Side-chain changes in a nanobody against a response regulatory domain

The target was a response regulatory domain-containing protein from Gammaproteobacteria, and the sequence used may represent one domain of it. The site consisted largely of loops, flanked by helix and strand residues, and offered a mixture of hydrophobic side chains, accessible backbone and basic groups.

Target sequence: MSDVAPTLLAIVELGGYPNLTPLYRSLGFEVEVVASQRKAQAALKRRIPDVIVAEYNFQSDFRDRTSNLETLMARLQRHPEVKVICFYQSEYRHKLDAMTARFPVFEAIAFPIEPARVEAALRRAVTPSD

Starting nanobody (VHH) sequence: QVQLVESGGGLVQPGGSLRLSCAASGFDFDDYGMNWVRQPPGKGLEWVSAINYDGEYTYYADSVEGRFTIIRDNDKKMVYLQMTSLKTEDTAVYYCARVNIDEDSSGHYTQDPEGQGTQVTVSS

The two are predicted to dock like this:
């Protein structure tokens, strides 16, 4: 048996959804939680995780340039094995679709966040490790 | 020790304006998203607004969108809520809150108040 637990980086910028850390740990992940993209970039310099769980946050149309995730996803192009799961508000699905056409994510989950949907996505993210 | 101190509340007529302030200390303020939540009389907490760690993204409850603006000043460790077009329904104690990501906490990625709040009363 491999002794190496899968790793998960959770980027919780705004919150407002259930604390998923117990769920992640119950699935066997070694978890790091950060509250900003700046801290996420620092964490990536230390270690590339197997999974990233992040929020898709998009400003109004007058700032129409980038989402919070575009810089992260650009960095991850060098690490295609990283599975990114993002949480989004349904109102911004069109903007998310434009971003994911350039930077595919493993799964996008709409608010409200149901822990069971996150669990199912994470189980798919680590398959077929066996 | 995390401290969040709200101020700037008061009595105002409908249609009026107020600016609430939140002074933060005891943590690395620049690394956290911040929220405003409120508690109307006899009711539970209601989320109002959020701003991410560097202020690039803001969010509002439907009931306040277009009327309230959340602003942060990372140099001064301050969060503000600029309120305009106030309605009697906006009467509440207002709290600022940071996202809670502490390990081993049974809490949530959360908007729970830590300070005393500031009273806003909108009445004729």
């Amino acid at each position: 048996m491999s002794d190496v637990a899968p790793t998960l980086l959770a980027i919780v910028e705004l919150g407002g959804y259930p604390n998923l850390t117990p769920l992640y740990r119950s699935l066997g992940f070694e978890v790091e939680v950060v509250a900003s993209q700046r801290k996420a970039q620092a964490a990536l310099k230390r270690r590339i995780p197997d999974v990233i769980v992040a929020e898709y946050n998009f400003q109004s149309d007058f700032r129409d340039r980038t989402s919070n995730l575009e810089t992260l996803m650009a960095r991850l192009q060098r690490h295609p094995e990283v599975k990114v799961i993002c949480f989004y508000q349904s109102e911004y699905r069109h903007k998310l679709d434009a971003m994911t056409a350039r930077f595919p994510v493993f799964e996008a989950i709409a608010f409200p966040i149901e822990p069971a949907r996150v669990e199912a996505a994470l189980r798919r993210a680590v398959t077929p490790s066996d | 020790q995390v401290q969040l101190v709200e101020s700037g509340g008061g009595l105002v007529q409908p249609g009026g304006s107020l600016r609430l302030s939140c002074a933060a200390s005891g943590f690395d303020f620049d690394d956290y998203g911040m929220n405003w939540v409120r508690q109307p009389p006899g009711k539970g907490l209601e989320w109002v607004s959020a701003i991410n760690y560097d202020g690039e993204y803001t969010y509002y409850a439907d009931s306040v969108e277009g009327r309230f603006t959340i602003i942060r000043d990372n140099d001064k460790k301050m969060v503000y809520l600029q309120m305009t077009s106030l309605k009697t329904e906006d009467t509440a104690v207002y709290y600022c809150a940071r996202v809670n990501i502490d390990e081993d906490s049974s809490g949530h990625y959360t908007q729970d108040p830590e300070g005393q709040g500031t009273q806003v009363t909108v009445s004729s």

All structures and outcomes here were computed, so better and worse refer to predictions rather than measured affinities. Numbering runs sequentially along each chain and follows no antibody scheme.

In the starting model, the binder's CDR1 placed Asp31 in salt bridges with target Arg38 and Lys39, and Tyr32 against target Ala35. In and beside CDR2, Tyr53 lay along target Ser36 to Arg38, while Tyr57 and Tyr59 met the loops around target Asn57. From CDR3, Ile101 covered target Val12, Val33, Val34 and Ala35, and Tyr109 lay along the target segment from Gly16 to Thr21. A script chose the changes, making each mutant from the best design so far, here called the working design.

1. The first mutant changed Gly107 to Arg and His108 to Asn in the binder's CDR3. The pair was expected to strengthen the complex, and it became the working design. Gly107 had only grazed target Asn19, and Arg107 found no lasting partner. Asn108, however, settled against target Asn19, where the histidine had merely brushed that residue and Tyr17. Elsewhere, binder Ala50 gained contact with target Leu14 and binder Gln111 with target Gly15 and Gly16, while binder Tyr53 lost target Gln37. The smaller amide may have fitted the loop better, but this mutant alone could not apportion the credit.

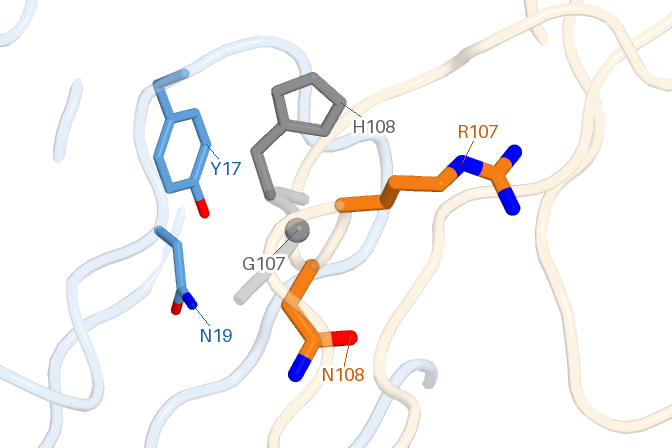
Binder Gly107 to Arg and His108 to Asn beside target Tyr17 and Asn19, with old side chains in gray, new ones in orange and target residues in blue. Here and below, any dashes link polar atoms that lie close in one sampled model; the text counts only contacts that most of the models share.

2. Binder Val99, near the start of CDR3, was changed to Trp. Predicted binding worsened sharply, and the valine was kept. It had rested against target Leu14, whereas the mutant could not be placed on the target with confidence. There were thus no new contacts to inspect, but an indole was probably too large for the space.

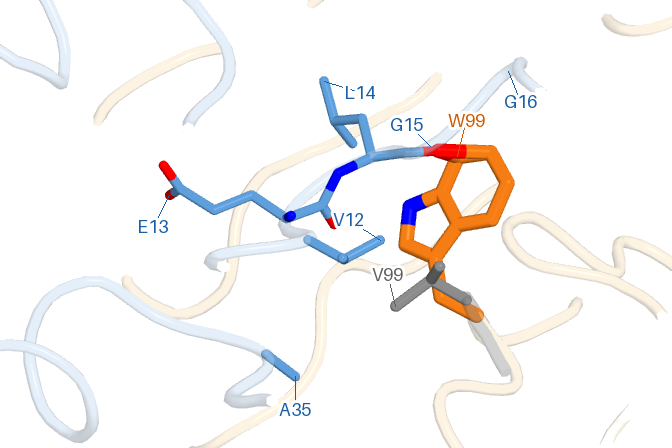
Binder Val99 to Trp, with target Val12 through Gly16 and Ala35.

3. Asp104 to Arg reversed a charge in the binder's CDR3. For modelled binding this was detrimental, and it was not carried forward. The aspartate had formed a salt bridge with Arg25 on a target helix, while the arginine held no consistent contact, and binder Gln111 also slipped off target Gly15. The simplest reading was that a useful attraction had given way to a charge that avoided its former partner.

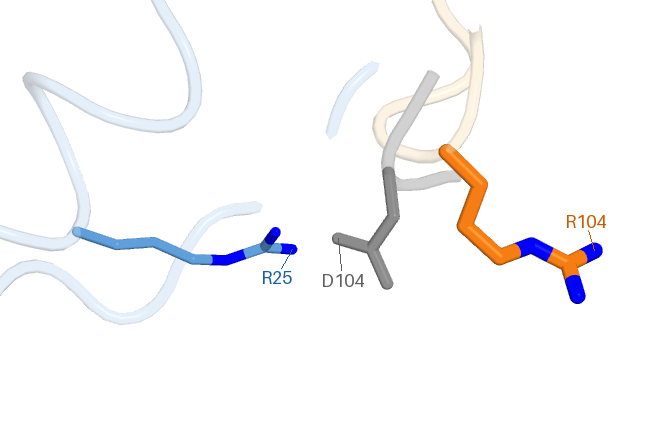
Binder Asp104 to Arg, with target Arg25.

4. Changing Tyr53 to Arg in CDR2 left the nanobody a much weaker predicted binder, so the working design stood. The tyrosine had lain against target Ser36 and Arg38, and no reliable binding geometry emerged without it. Losing the ring, bringing a positive charge close to target Arg38, or both could have been responsible.

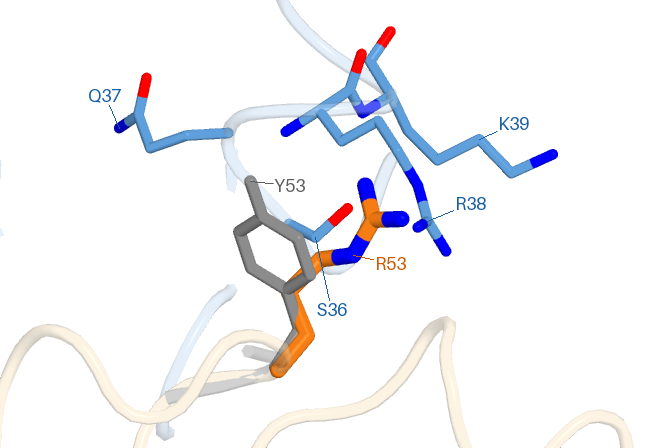
Binder Tyr53 to Arg, laid onto the earlier design's pose, with target Ser36, Gln37, Arg38 and Lys39.

5. The next mutant changed binder Tyr109 to Leu in CDR3. Its computed binding trailed far behind that of the working design, and it was dropped. The tyrosine had contacted target Val12 and the stretch from Tyr17 to Leu20, hydrogen bonded to Thr21, and paired its backbone with that of target Gly16. Leucine retained only the packing against Val12 and Asn19. Binder Gln111 also lost contacts along target Leu14 to Gly16, and gains by binder Tyr57 and Tyr59 did not compensate. The broad ring and its hydroxyl seemed to seat this whole part of CDR3.

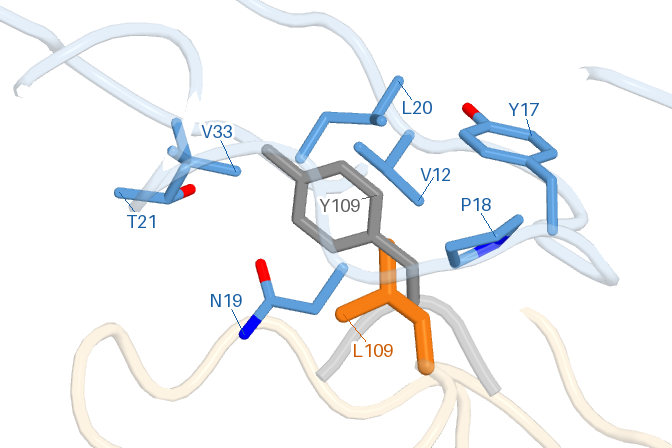
Binder Tyr109 to Leu, with target Val12, Tyr17 through Thr21, and Val33.

6. Binder Tyr53 was changed to Leu. The model indicated a greatly weakened interface, and the tyrosine stayed. Its contacts with target Ser36 and Arg38 gave way to a complex too uncertain to interpret. Since neutral leucine fared badly as arginine had, charge repulsion could not explain both results, and a need for the tyrosine's shape or polar tip looked plausible.

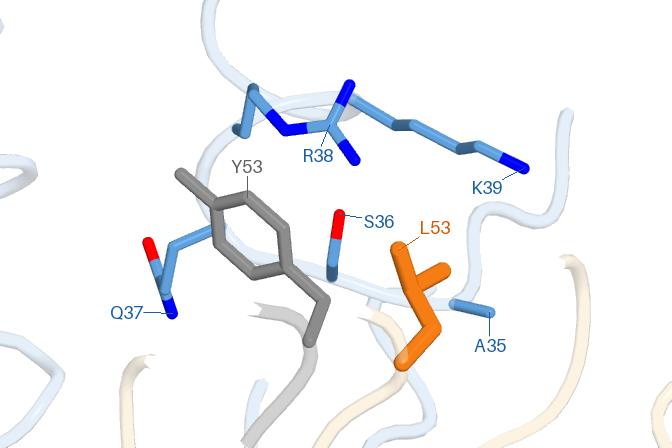
Binder Tyr53 to Leu, with target Ala35 through Lys39.

7. Val99 to Met, in the binder's CDR3, was expected to weaken the complex severely and was not kept. Where valine had sat against target Leu14, the methionine mutant had no dependable placement. Methionine is hydrophobic and flexible but longer than valine, so this result and the tryptophan one together suggested a need for a compact side chain.

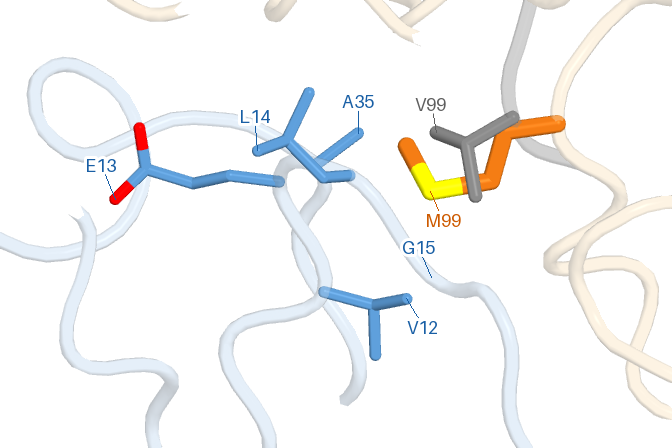
Binder Val99 to Met, with target Val12 through Gly15 and Ala35.

8. This mutant combined Asp31 to Leu in the binder's CDR1 with Asp104 to Pro in CDR3. Predicted binding became far worse, and both changes were discarded. Asp31 had formed salt bridges with target Arg38 and Lys39, and Asp104 with target Arg25. The mutant gave no trustworthy arrangement of the two chains. Loss of these charge pairs was a likely cause, and proline may also have distorted the loop, but the effects could not be separated.

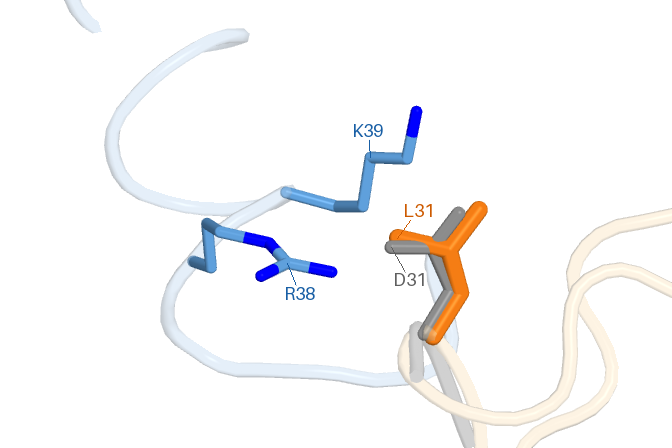
Binder Asp31 to Leu, laid onto the earlier design's pose, with target Arg38 and Lys39.

9. Binder Gln111, late in CDR3, was changed to Ile. For predicted binding this was beneficial, and the mutant became the working design. Glutamine had hydrogen bonded to the backbone of target Leu14 and lain against Leu14, Gly15 and Gly16, whereas isoleucine only skimmed Leu14 and Gly16. The contacts therefore did not explain the gain. One possibility was that burying the polar amide had cost more than its hydrogen bond returned.

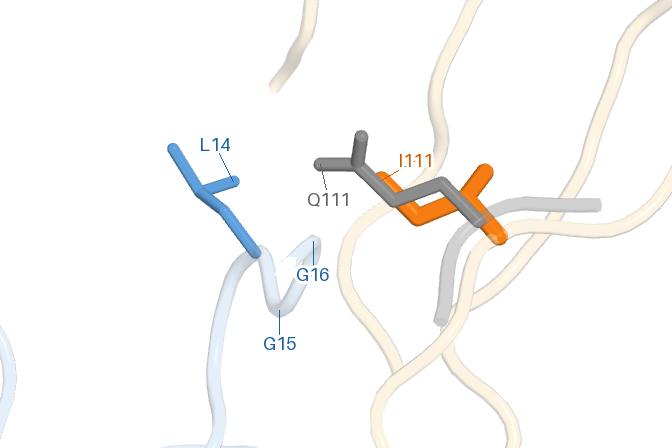
Binder Gln111 to Ile, with target Leu14, Gly15 and Gly16.

10. Tyr57 to Arg and Tyr59 to Asp, at the far end of CDR2, left the nanobody a much weaker binder in the model, and neither was retained. Arg57 still reached target Gln59, Thr66 and Ser67, but lacked the tyrosine's packing against Thr66 and Asn68. Asp59 exchanged a broad contact with target Leu14, Asn57, Phe58 and Gln59 for a hydrogen bond to target Gln89. CDR3 contacts shifted too, with binder Tyr109 losing target Val12 and binder Glu103 gaining a salt bridge to target Arg25. New polar contacts apparently could not replace the aromatic surface, though neither change could be blamed individually.

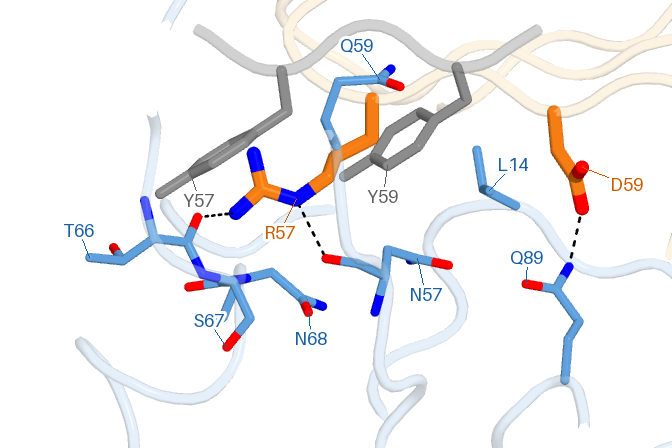
Binder Tyr57 to Arg and Tyr59 to Asp, with target Leu14, Asn57, Gln59, Thr66 through Asn68, and Gln89.

11. In the binder's CDR1, Gly33 was changed to Ala. Computed binding surpassed that of the working design, which this mutant replaced. Glycine had been in marginal contact with target Ala35, and alanine added similarly light contact with target Glu13 and Leu14. The methyl group may have filled a small gap or steadied the backbone. The gain came even though binder Asp62 now lay near the like charge of target Glu91.

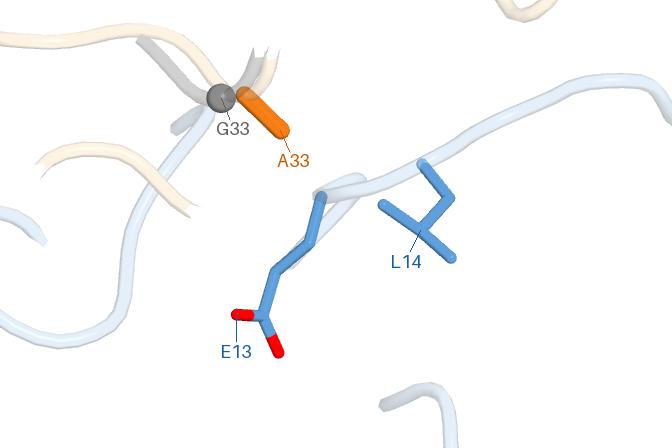
Binder Gly33 to Ala, with target Glu13 and Leu14.

12. Tyr53 to Glu and Thr58 to Tyr were made together in the binder's CDR2. The model rated the interface about as strong as before, so the working design was unchanged. Glu53 kept the contact with target Ser36 and hydrogen bonded to the backbone of Arg38 instead of packing against it, but came near acidic target Glu13. Thr58 had hydrogen bonded to target Gln59, whereas Tyr58 paired with the backbone of target Ser60, lay against Asp61 and Arg63, and hydrogen bonded to Arg63. Both changes may have been neutral, or a gain at one may have hidden a loss at the other.

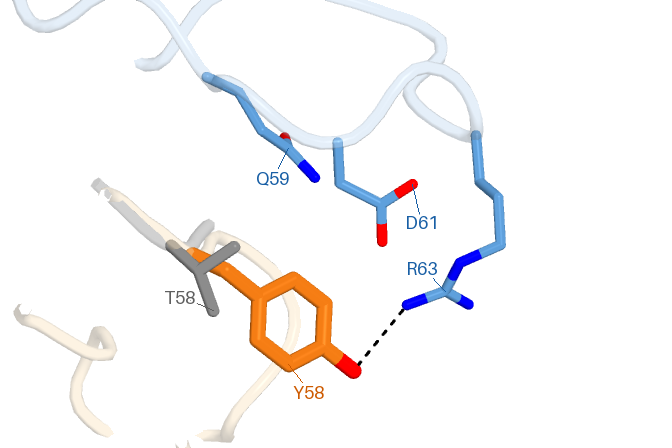
Binder Thr58 to Tyr, with target Gln59, Asp61 and Arg63.

13. Ala33 to Lys, in the binder's CDR1, was expected to make the complex far weaker, and the alanine remained. It had lightly touched target Glu13, Leu14 and Ala35, while the lysine mutant could not be positioned convincingly. Although target Glu13 offered an opposite charge, there was probably too little room for so long a side chain.

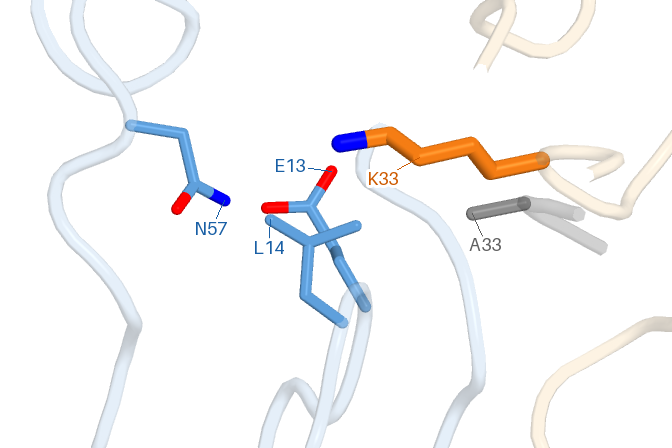
Binder Ala33 to Lys, with target Glu13, Leu14 and Asn57.

14. This mutant paired Tyr59 to Phe, beside the binder's CDR2, with Ile101 to Tyr in CDR3. Modelled binding fell steeply, and the pair was set aside. Phe59 preserved the contacts with target Leu14, Asn57, Phe58 and Gln59. Tyr101 covered the same target residues as isoleucine and added hydrogen bonds to the backbone of Val12, Val34 and Ala35. However, binder Thr58 lost its backbone hydrogen bond to target Gln59, and binder Asp104 its salt bridge to target Arg25. The larger residue at 101 may have displaced the binder, although a cost from removing the hydroxyl at 59 could not be excluded.

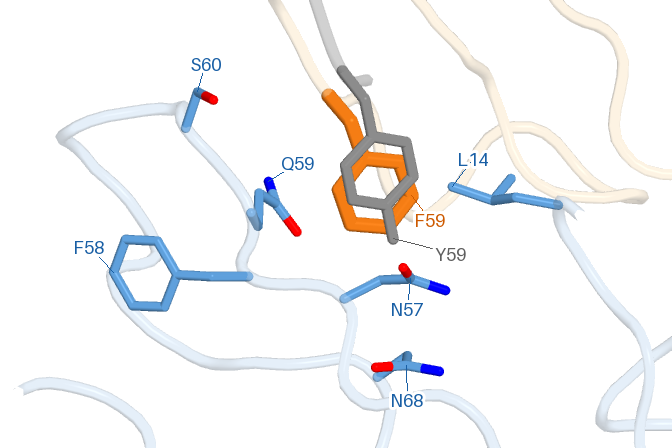
Binder Tyr59 to Phe, with target Leu14, Asn57 through Ser60, and Asn68.

15. Binder Tyr57 in CDR2 was changed to Thr. This was detrimental to predicted binding and was not adopted. The tyrosine had spanned target Gln59, Ser67 and Asn68 and hydrogen bonded to the Ser67 backbone. Threonine reached only Gln59, and neighbouring binder Thr58 lost its backbone hydrogen bond to that residue. The short side chain seemed unable to bridge these parts of the target surface.

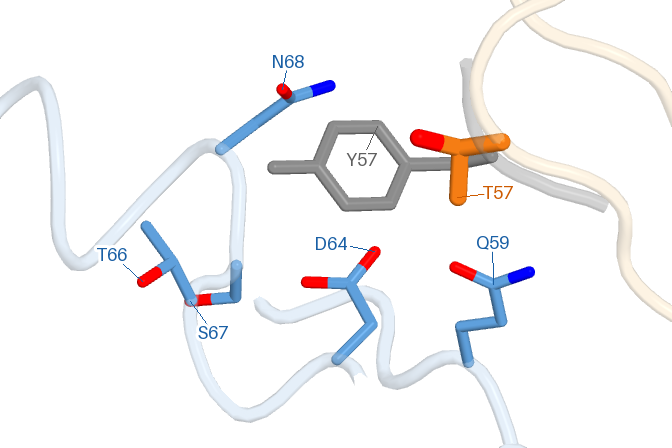
Binder Tyr57 to Thr, with target Gln59, Asp64, Thr66, Ser67 and Asn68.

16. Asp31 to Asn in CDR1, together with Ile111 to Phe in CDR3, left a weaker predicted binder, and the working design stood. Asn31 still lay against target Lys39 and hydrogen bonded to target Arg38, but the salt bridges were gone. Phe111 added packing against target Leu14 to the Gly16 contact that isoleucine made in the working design, and binder Asp62 was no longer close to target Glu91. The lost charge at 31 was the more obvious explanation, but the bulkier ring at 111 might also have contributed.

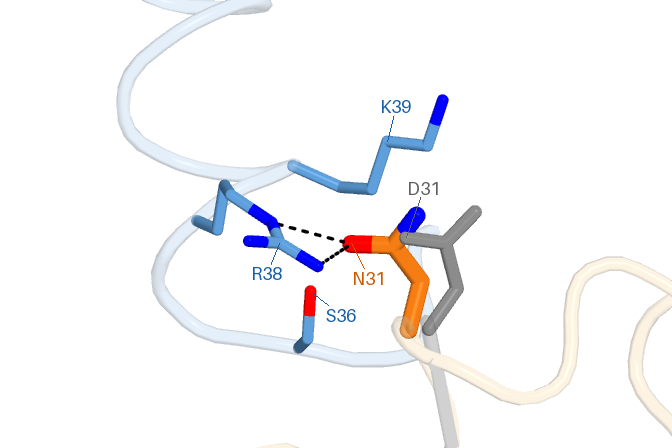
Binder Asp31 to Asn, with target Ser36, Arg38 and Lys39.

17. Asn108 to His restored the starting residue at this position in the binder's CDR3. Predicted binding trailed that of the working design, so the asparagine was kept. Both residues rested against target Asn19, and histidine even added a hydrogen bond to it, leaving the loss unexplained by the contacts. The reversal did isolate position 108, suggesting that asparagine had contributed to the first mutant's gain.

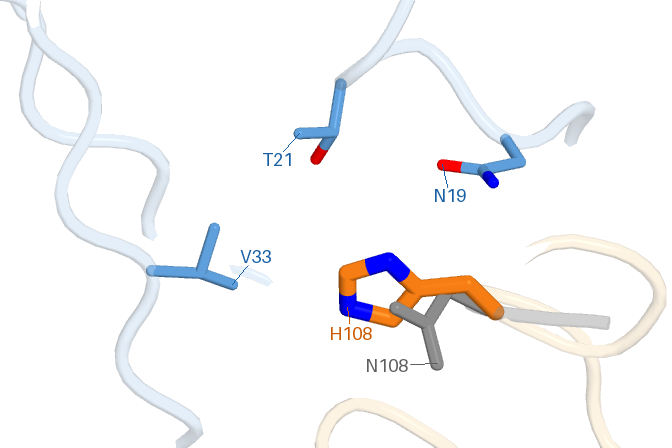
Binder Asn108 to His, with target Asn19, Thr21 and Val33.

The best design overall was mutant 11, which carried Gly33 to Ala, Gly107 to Arg, His108 to Asn and Gln111 to Ile. Its predicted binding was far better than that of the starting nanobody, and its interface was modelled with moderate confidence.

Final sequence: QVQLVESGGGLVQPGGSLRLSCAASGFDFDDYAMNWVRQPPGKGLEWVSAINYDGEYTYYADSVEGRFTIIRDNDKKMVYLQMTSLKTEDTAVYYCARVNIDEDSSRNYTIDPEGQGTQVTVSS

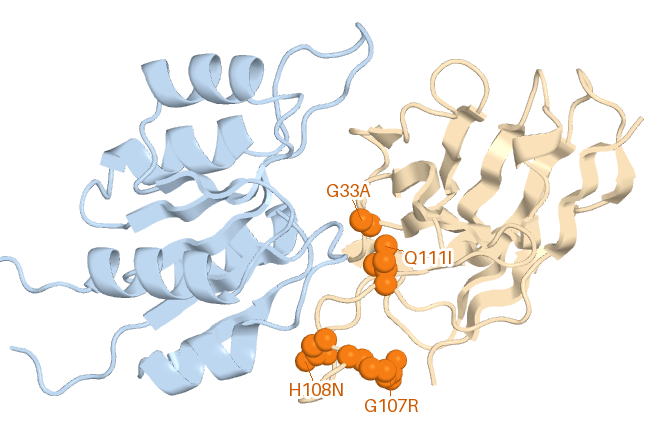
The whole final complex, with the target in pale blue, the binder in pale orange and the side chains that differ from the start as orange spheres.

Overall, the predictions favored keeping the binder's aromatic contacts: Tyr109 along target Gly16 to Thr21, Tyr57 reaching target Ser67 and Asn68, and probably Tyr59 against target Leu14, though it was never changed alone. At binder position 53 they preferred tyrosine to arginine or leucine, while glutamate was tolerated alongside Tyr58. They also favored acidic residues opposite the target's basic ones, with Asp104 facing Arg25 and, on evidence from paired changes only, Asp31 facing Arg38 and Lys39.

Around target Val12 to Gly16, the predictions favored modest aliphatic side chains on the binder: Ala33, Val99, Ile111 and probably Ile101. Beside target Asn19, they preferred asparagine to histidine at binder position 108. The changes to avoid were long or bulky residues at 33 and 99, smaller replacements for Tyr57 and Tyr109, and positive charge facing the target's arginines. Added hydrogen bonds were not in themselves a sign of better predicted binding.